# A minibinder against a CBS domain protein from Halobacteria

The starting design is a 91-residue minibinder that lies along a strand of its target, a CBS domain containing protein from Halobacteria, and rests a helix against the neighbouring helical surface. All structures and binding effects described here are computed, not measured.

Target sequence: MIETTVETVTTPTTPTIDPETPVTEAAERLRTTEVSALVVLDSGTVVGVVTEGDIVALVAETGERPPVRAIMSTPVTTVASDATVFEAAERMRAAGVKHLPVVDDGVFLGLVSASSLAPYCSRHNVAVEWEDDPLRVDGSGTTGVTAGD

Starting binder sequence: HNSITIYYLYFVNPRGRRFRIRITATGDDEEEDRRFLRGFREVVLEALRISRYYSREELGRIIERLLRRKLPESSKPYIYFLASFIVDDVL

Backbone model:
């Protein structure tokens, strides 16, 4: 049994919004964050999650700017910080969501996502590494090689 | 007893940018690792090829189906997360 807990993978500075926030403001907030979702709080209680996908789906269908309560997922599925990453993964799969708010005793602590769980959930852990800036000089310098045609 | 082995798969995305995916494997099953690498590489290449034709939600479903077909049986519990990695971190 894997003992890594949700606390280890939680993003504690996840931005939050209220249910009456217009979706245009939610979209702006998503553009400036490092995560792809916002947690919706109503008087400190988690009531939903709004993702980039939710906003894209709305824009594809209408030019309206409703409040986020109109597009957010309800009821929200949450997870405790002491749950294992496998328990969180199963909750995501069962609910069909890729983000879970982390809540202990009614207190919102942060967000966990399917992509943040992936490194901890499999025998083959994956990470992407983009081409580095040659400023870090390793003795080889920049090559002129180009990809294909 | 358990070892850690690091593999790299190298790619060029449609815009010509190079990247690699580091795979950290635990355990001592080199043949399972080779099956994983082969299947995972094929799925990433296909995902890169089709990425501009589908929405992110559609890509997620397609990539899950490809991973389920191409990866070894032992990877099936993790397919949801591997697909999310490809969509969110690679594409």
């Amino acid at each position: 049994m894997i003992e890594t807990t949700v606390e280890t993978v939680t993003t504690p500075t996840t931005p939050t919004i209220d249910p009456e926030t217009p979706v245009t403001e939610a979209a702006e907030r998503l553009r400036t964050t490092e995560v792809s979702a916002l947690v919706v709080l109503d008087s400190g209680t988690v009531v939903g999650v709004v993702t980039e996908g939710d906003i894209v789906a709305l824009v594809a269908e209408t030019g309206e700017r409703p409040p986020v309560r109109a597009i957010m997922s309800t009821p929200v599925t949450t997870v405790a910080s002491d749950a294992t990453v496998f328990e969180a993964a199963e909750r995501m799969r069962a609910a069909g969501v890729k983000h879970l708010p982390v809540v202990d005793d009614g207190v919102f602590l942060g967000l966990v996502s399917a992509s943040s769980l992936a490194p901890y959930c499999s025998r083959h852990n994956v990470a992407v590494e983009w081409e580095d800036d040659p400023l870090r000089v390793d003795g080889s310098g920049t090559t002129g090689v180009t990809a294909g045609d | 007893h358990n070892s850690i082995t690091i593999y790299y798969l190298y790619f060029v995305n449609p815009r010509g940018r190079r990247f690699r995916i580091r795979i950290t494997a635990t355990g001592d099953d080199e043949e399972e690792d080779r099956r994983f690498l082969r299947g995972f590489r094929e799925v990433v290449l296909e995902a890169l090829r089709i990425s501009r034709y589908y929405s992110r939600e559609e890509l997620g479903r397609i990539i899950e189906r490809l991973l389920r077909r191409k990866l070894p049986e032992s990877s099936k519990p993790y397919i949801y997360f591997l697909a999310s990695f490809i969509v969110d971190d690679v594409l």

Strand 2 of the binder pairs with the target backbone from R123 to E131. From binder helix 1, E32 and D33 form salt bridges with target R123, while F36 and F40 cover target H124 and V126. Binder helix 3 sets F81 among the target's helices and lays F85 across its strand. Each variant carries mutations in the binder and is compared with the baseline, the best design up to that point.

## The aromatic face of the helices

The first variant combines D29→L with F81→Y. D29, in a loop, only grazes target R123, whereas F81 nestles among target A89, A114, L117 and A118. The predicted effect on binding is neutral, and the starting design remains the baseline. The binder shifts, bringing L29 against R123 and leaving Y81 with just A118. The added hydroxyl may be ill suited to this nonpolar pocket, but the effects of the mutations cannot be separated.

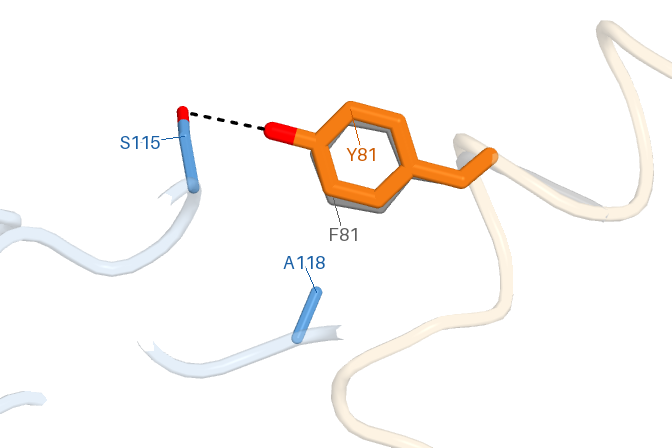
F81→Y beside target S115 and A118, with the old binder laid onto the new pose, the old side chain gray, the new one orange and target residues blue. These views use one predicted model apiece and draw its polar contacts as dashes; the discussion ignores those that don't recur across predictions.

F36→Q and F85→W replace the rings that cover target H124 and target V126 to V128, respectively. This variant is predicted to lose affinity. No reliable bound arrangement emerges; lost packing at position 36 or excess bulk at 85 could be responsible.

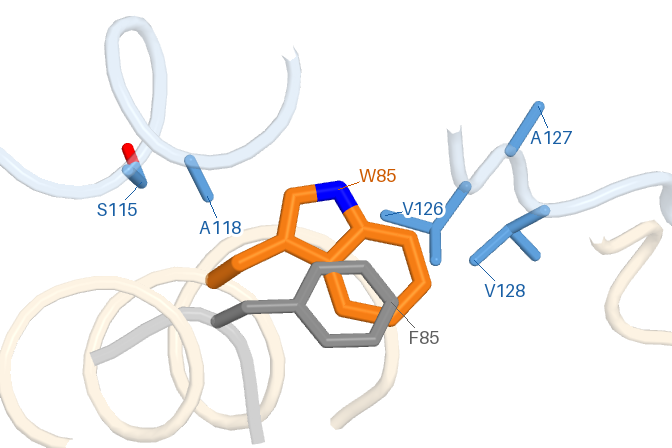
F85→W with target S115, A118 and V126 to V128.

F81→M puts a flexible chain in place of the ring lodged among target A89, A114, L117 and A118. The modelled interface is plausibly as stable as before, and the baseline stands. Methionine reaches target A89, L117 and C121, which suggests that the pocket can accept a hydrophobic group that is not aromatic.

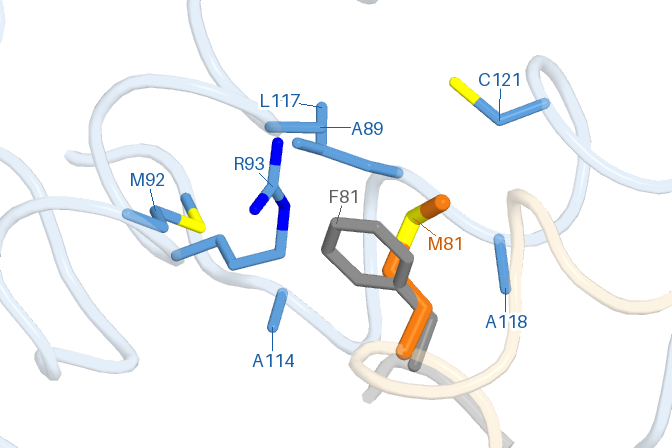
F81→M among target A89, M92, A114, L117, A118 and C121.

## Charged contacts along the target strand

R22→K and E32→R alter the binder's salt bridges to target E129 and R123, respectively; R22 also pairs with the backbone of target A127. The computed verdict is that binding worsens. The binder's placement becomes uncertain. Repulsion between R32 and target R123 is a likely cause, although the shorter lysine may contribute.

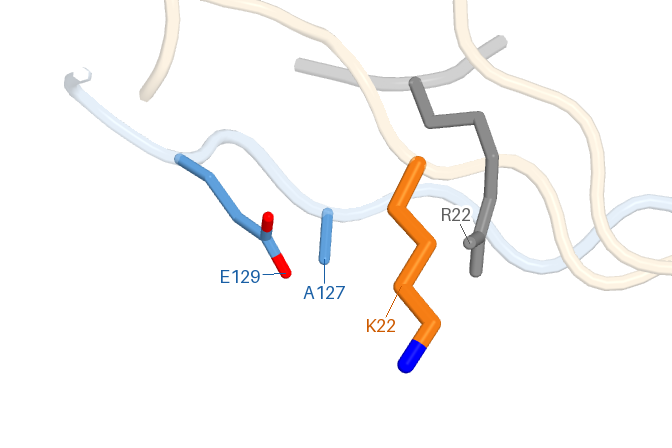
R22→K near target A127 and E129.

E32→R next appears with D33→N. Both original acids pair with target R123, and D33 also hydrogen bonds to target H124. The predicted call is unfavorable. Again there is no dependable pose, plausibly because an acidic patch facing an arginine has turned positive.

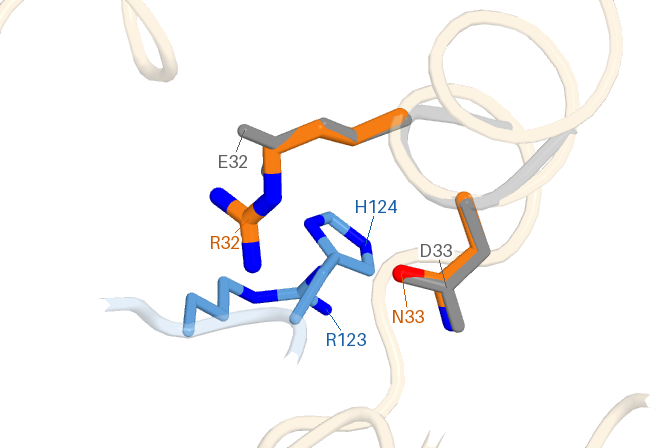
E32→R and D33→N beside target R123 and H124, with the variant laid onto the earlier pose.

## Helix 3 and the binder's sheet

D88→L replaces an acid on helix 3 that just brushes target S115. The variant is expected to keep its affinity and is not carried forward. L88 finds no lasting partner, and the pose shifts. Binder R17 gains a salt bridge to target D133 and binder Y78 meets target A118, while F81 slips off target A114 and L117. These changes may cancel out.

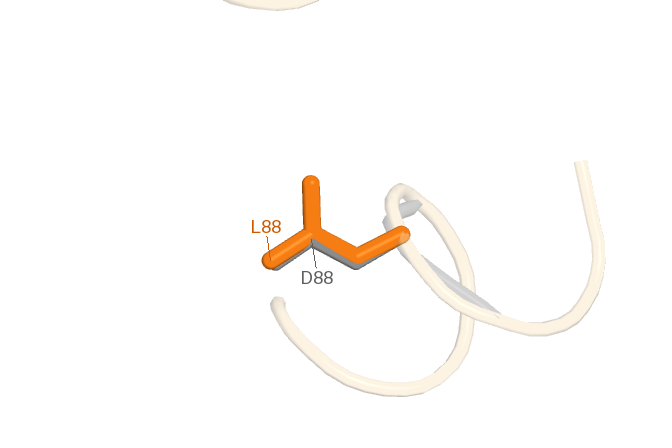
D88→L, with the old binder laid onto the new pose and no target residue near enough to draw.

T26→E is paired with S84→L. T26, on strand 2, holds target R123 through backbone hydrogen bonds, and S84, on helix 3, scarcely reaches target K98, A114 and S115. The interface is predicted to be far more stable, and this variant becomes the baseline. E26 preserves the backbone bonds, and L84 lies against K98. Binder I21 now meets target V126, and binder E64 forms a salt bridge with target R93, though binder R68 brings a like charge nearby. Leucine covering the aliphatic stem of the lysine is a reasonable explanation, but neither mutation is tested alone.

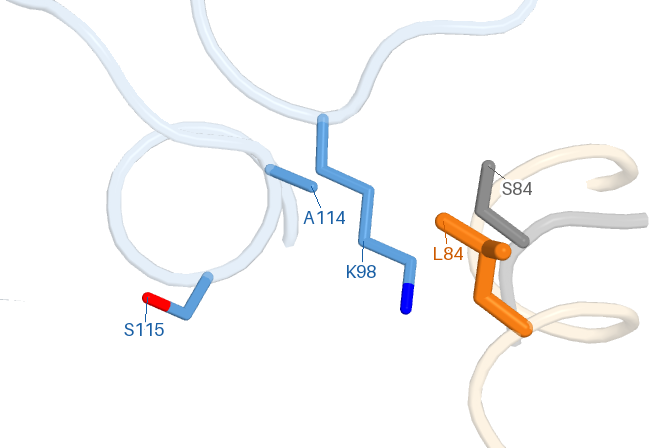
S84→L with target K98, A114 and S115.

P77→D and F85→L both fall on helix 3, where P77 now touches target F86 and F85 spans target V126 to V128. The computed verdict is steady binding, so the baseline is unchanged. D77 still touches F86, and L85 retains both valines but not A127. Binder F36 and Y78 gain contact with V126 as I21 loses it, so neighbours may compensate for the smaller side chain.

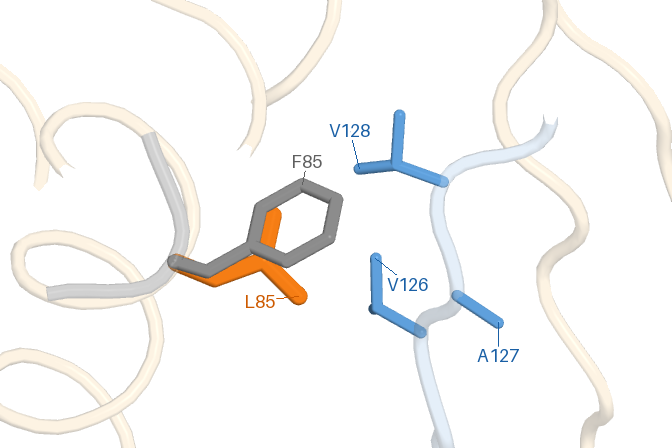
F85→L with target V126, A127 and V128.

Y10→L accompanies a return of F81→M. Y10, on strand 1, has no persistent target contact, while F81 now sits among target A89, M92, A114, L117, A118 and C121. The predicted effect is strongly unfavorable, and the binder cannot be placed reliably. Since methionine is tolerated in the starting design, Y10 may support the binder's fold, or the ring at 81 may matter more in this baseline.

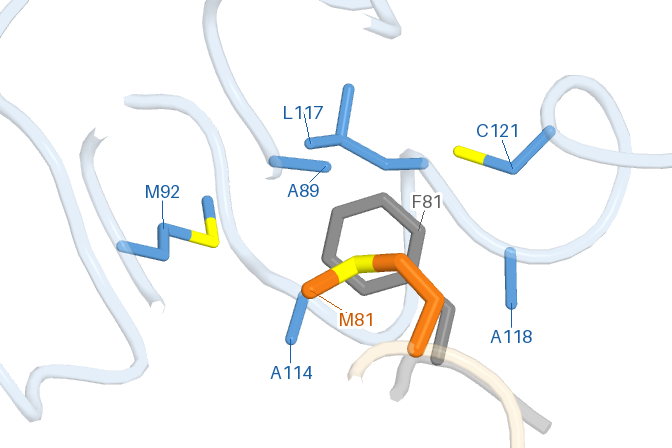
F81→M with target A89, M92, A114, L117, A118 and C121.

## Side chains of strand 2

I23→S puts a small polar group where isoleucine leans on target H124. The variant is predicted to lose affinity. Serine only skims target H124 to V126. Binder E32 and D33 make new contacts with H124, but the E64 bridge to target R93 and the packing of binder L82 on V126 disappear. Nonpolar bulk here probably helps seat the binder.

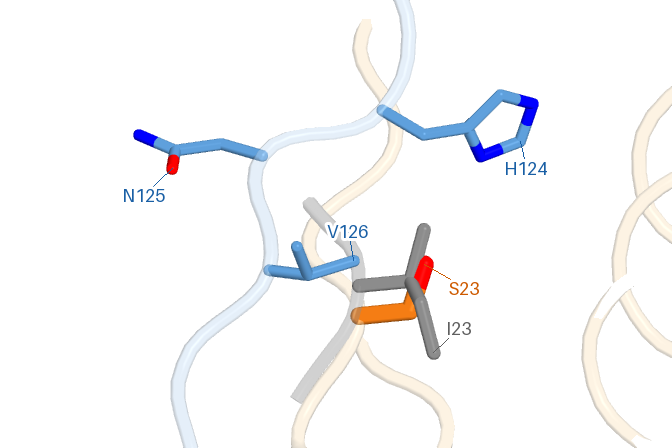
I23→S beside target H124, N125 and V126.

R17→T and F19→Q change residues that rest on target W130, with F19 also covering target V128. The modelled interface is plausibly less stable. T17 keeps W130, but Q19 holds only V128, and binder R18 loses its backbone bond to target E131. New packing by binder Y10, F11 and I23 apparently cannot offset a loosening at this end of the strand pair.

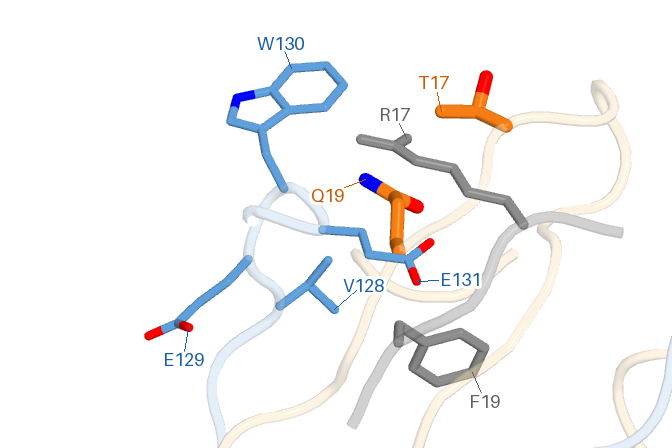
R17→T and F19→Q with target V128 to E131.

R20→Y comes with D89→E on binder helix 3. R20 engages target E129 by backbone bonding, packing and a salt bridge, while D89 lies at the fringe of target V128 and W130. By the computed verdict, binding worsens. Y20 keeps the backbone bond but moves its side chain onto target E131, and binder E89 stays peripheral. The lost charge pair is the likelier cause, though it is not isolated.

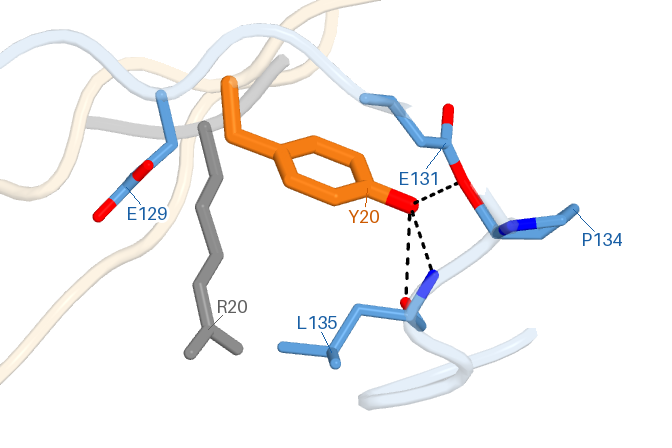
R20→Y near target E129, E131, P134 and L135.

## Helix 1 and the binder's tail

F40→K replaces a helix 1 ring that rests on target V126, and V90→I enlarges a binder residue in glancing contact with target W130. The predicted call is strongly unfavorable. No well-defined complex results, probably because a charge is costly to bury in the hydrophobic cluster around V126, although V90→I may share the blame.

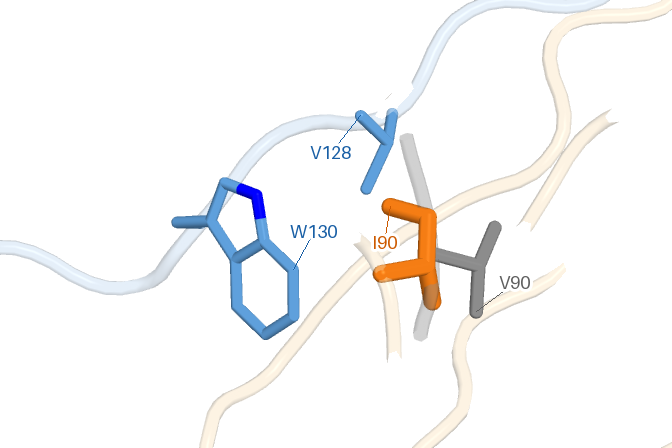
V90→I near target V128 and W130, with the variant laid onto the earlier pose.

E32→H changes an acid that pairs with target R123 and lies against target H124. The variant is predicted to suffer a large loss of affinity, and its pose is unresolved. Together with the variants containing E32→R, this single mutation suggests that a negative charge opposite R123 is important.

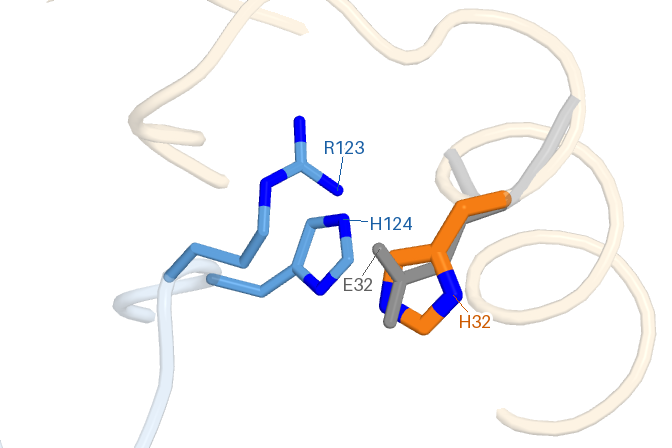
E32→H beside target R123 and H124, with the variant laid onto the earlier pose.

## The sheet and the start of helix 3

L9→K introduces a charge on strand 1, at a position with no regular target partner. The interface is computed to be less stable. K9 finds no partner either. Binder N13 gains target W130, while binder R20 and I21 lose their packing on target E129 and V126. Direct contacts do not explain the result, which may reflect a disturbed sheet.

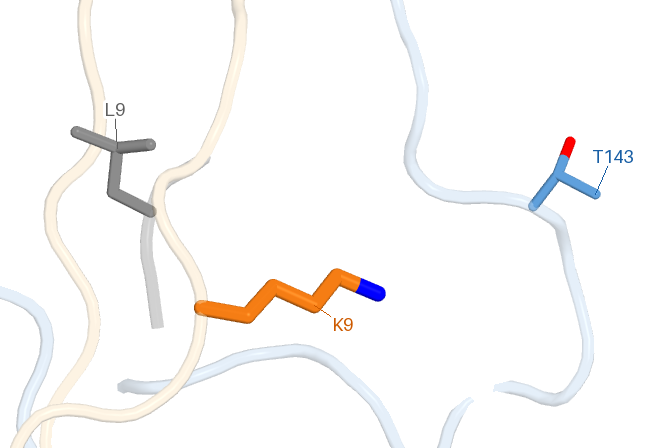
L9→K with target T143.

R22→L and E26→K lie on strand 2, where the old residues bond to the backbone of target A127 and R123, and R22 also forms a salt bridge with target E129. The predicted verdict is improved binding, and both mutations enter the baseline. Strand pairing persists, the bridge from position 22 is gone, and K26 adds a hydrogen bond to the backbone of target P119. That bond may help, as may leucine's compatibility with a strand; their shares are unknown.

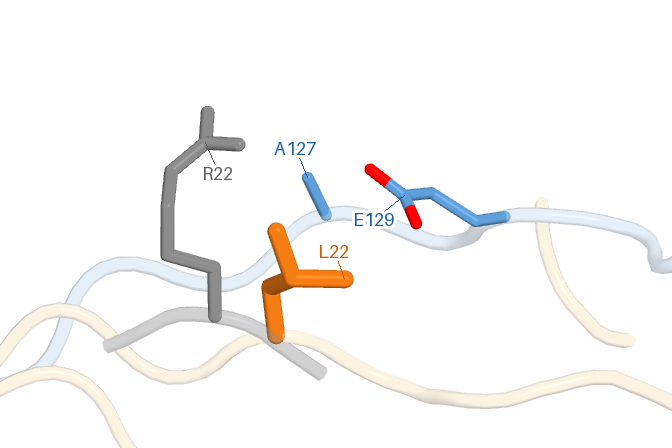
R22→L beside target A127 and E129.

P77→E replaces the proline that touches target F86 from early in helix 3. The computed effect on binding is favorable, making this the new baseline. E77 lies against target A89 and E90, despite sharing the latter's charge. Binder E32 and F36 gain packing on target H124 and V126, while K26 loses its bond to target P119. At target R93, binder E64 loses its packing and K76 replaces R68 as the nearby like charge. Better overall seating seems a likelier reason than charge, especially as the variant containing the shorter D77 is neutral.

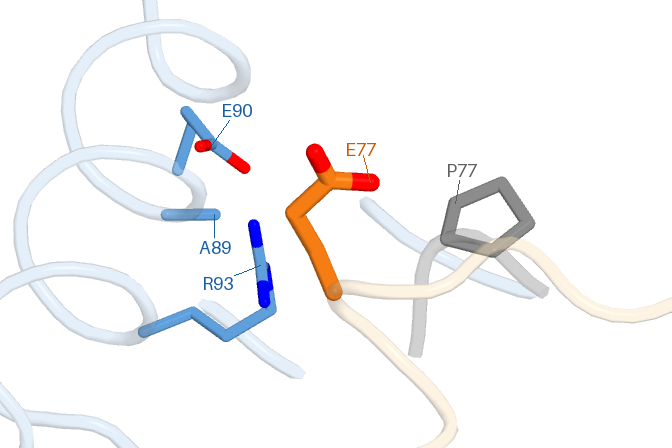
P77→E with target A89, E90 and R93, the old binder laid onto the new pose.

I23→V trims the side chain resting on target H124. The variant is expected to keep its affinity, and the baseline retains isoleucine. Valine still meets H124, suggesting that a branched nonpolar group supplies what serine cannot.

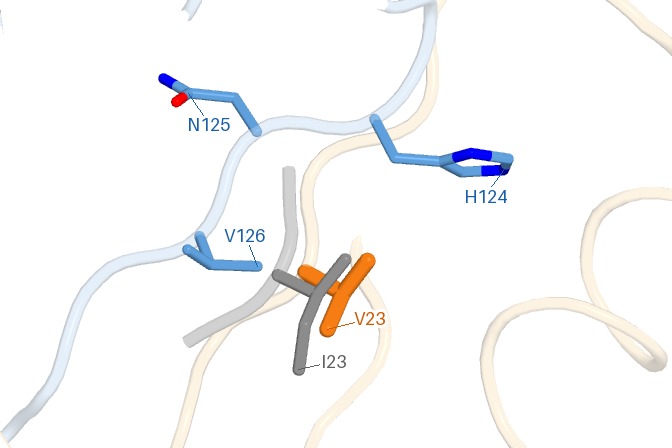
I23→V beside target H124, N125 and V126.

## The interface as a whole

The best design carries R22→L, T26→K, P77→E and S84→L. It is predicted to bind far better than the starting design, and its interface is modelled with confidence.

Final binder sequence: HNSITIYYLYFVNPRGRRFRILITAKGDDEEEDRRFLRGFREVVLEALRISRYYSREELGRIIERLLRRKLPESSKEYIYFLALFIVDDVL

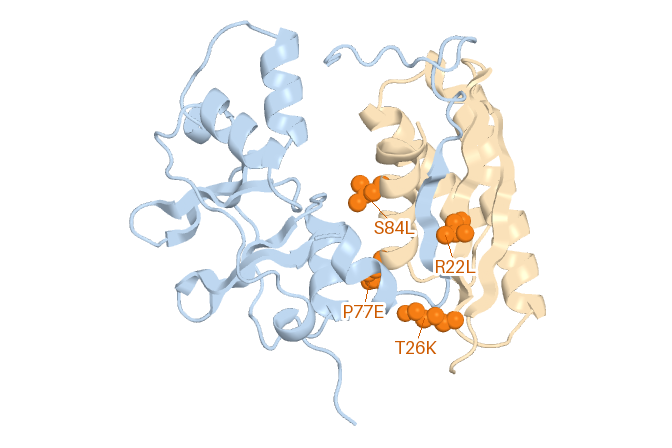
The final complex, with the target pale blue, the binder pale orange and side chains that differ from the start as orange spheres.

The predictions favor a binder that pairs a strand with target R123 to E131, through the backbone at binder positions 18, 20, 22, 24 and 26, and covers that strand with hydrophobic side chains. These include F19 near target V128 and W130, isoleucine or valine at 23 against target H124, and F36, F40, L82 and a large nonpolar residue at 85 around target V126. The favored charges are acids at binder 32 and 33 facing target R123, and arginine at 20 facing target E129; the salt bridge from 22 appears dispensable.

On the target's helical surface, the predictions favor binder F81 in the nonpolar pocket and glutamate over proline at 77. Leucine at 84 against target K98 also belongs to the favored design, as do L22 and K26 on the strand, though each enters with a companion mutation. The changes to avoid, on this computed evidence, are removing or reversing the negative charge opposite target R123, putting polar or charged groups into the hydrophobic cover, and disturbing binder strand 1, which seems to matter even where it has no steady hold on the target.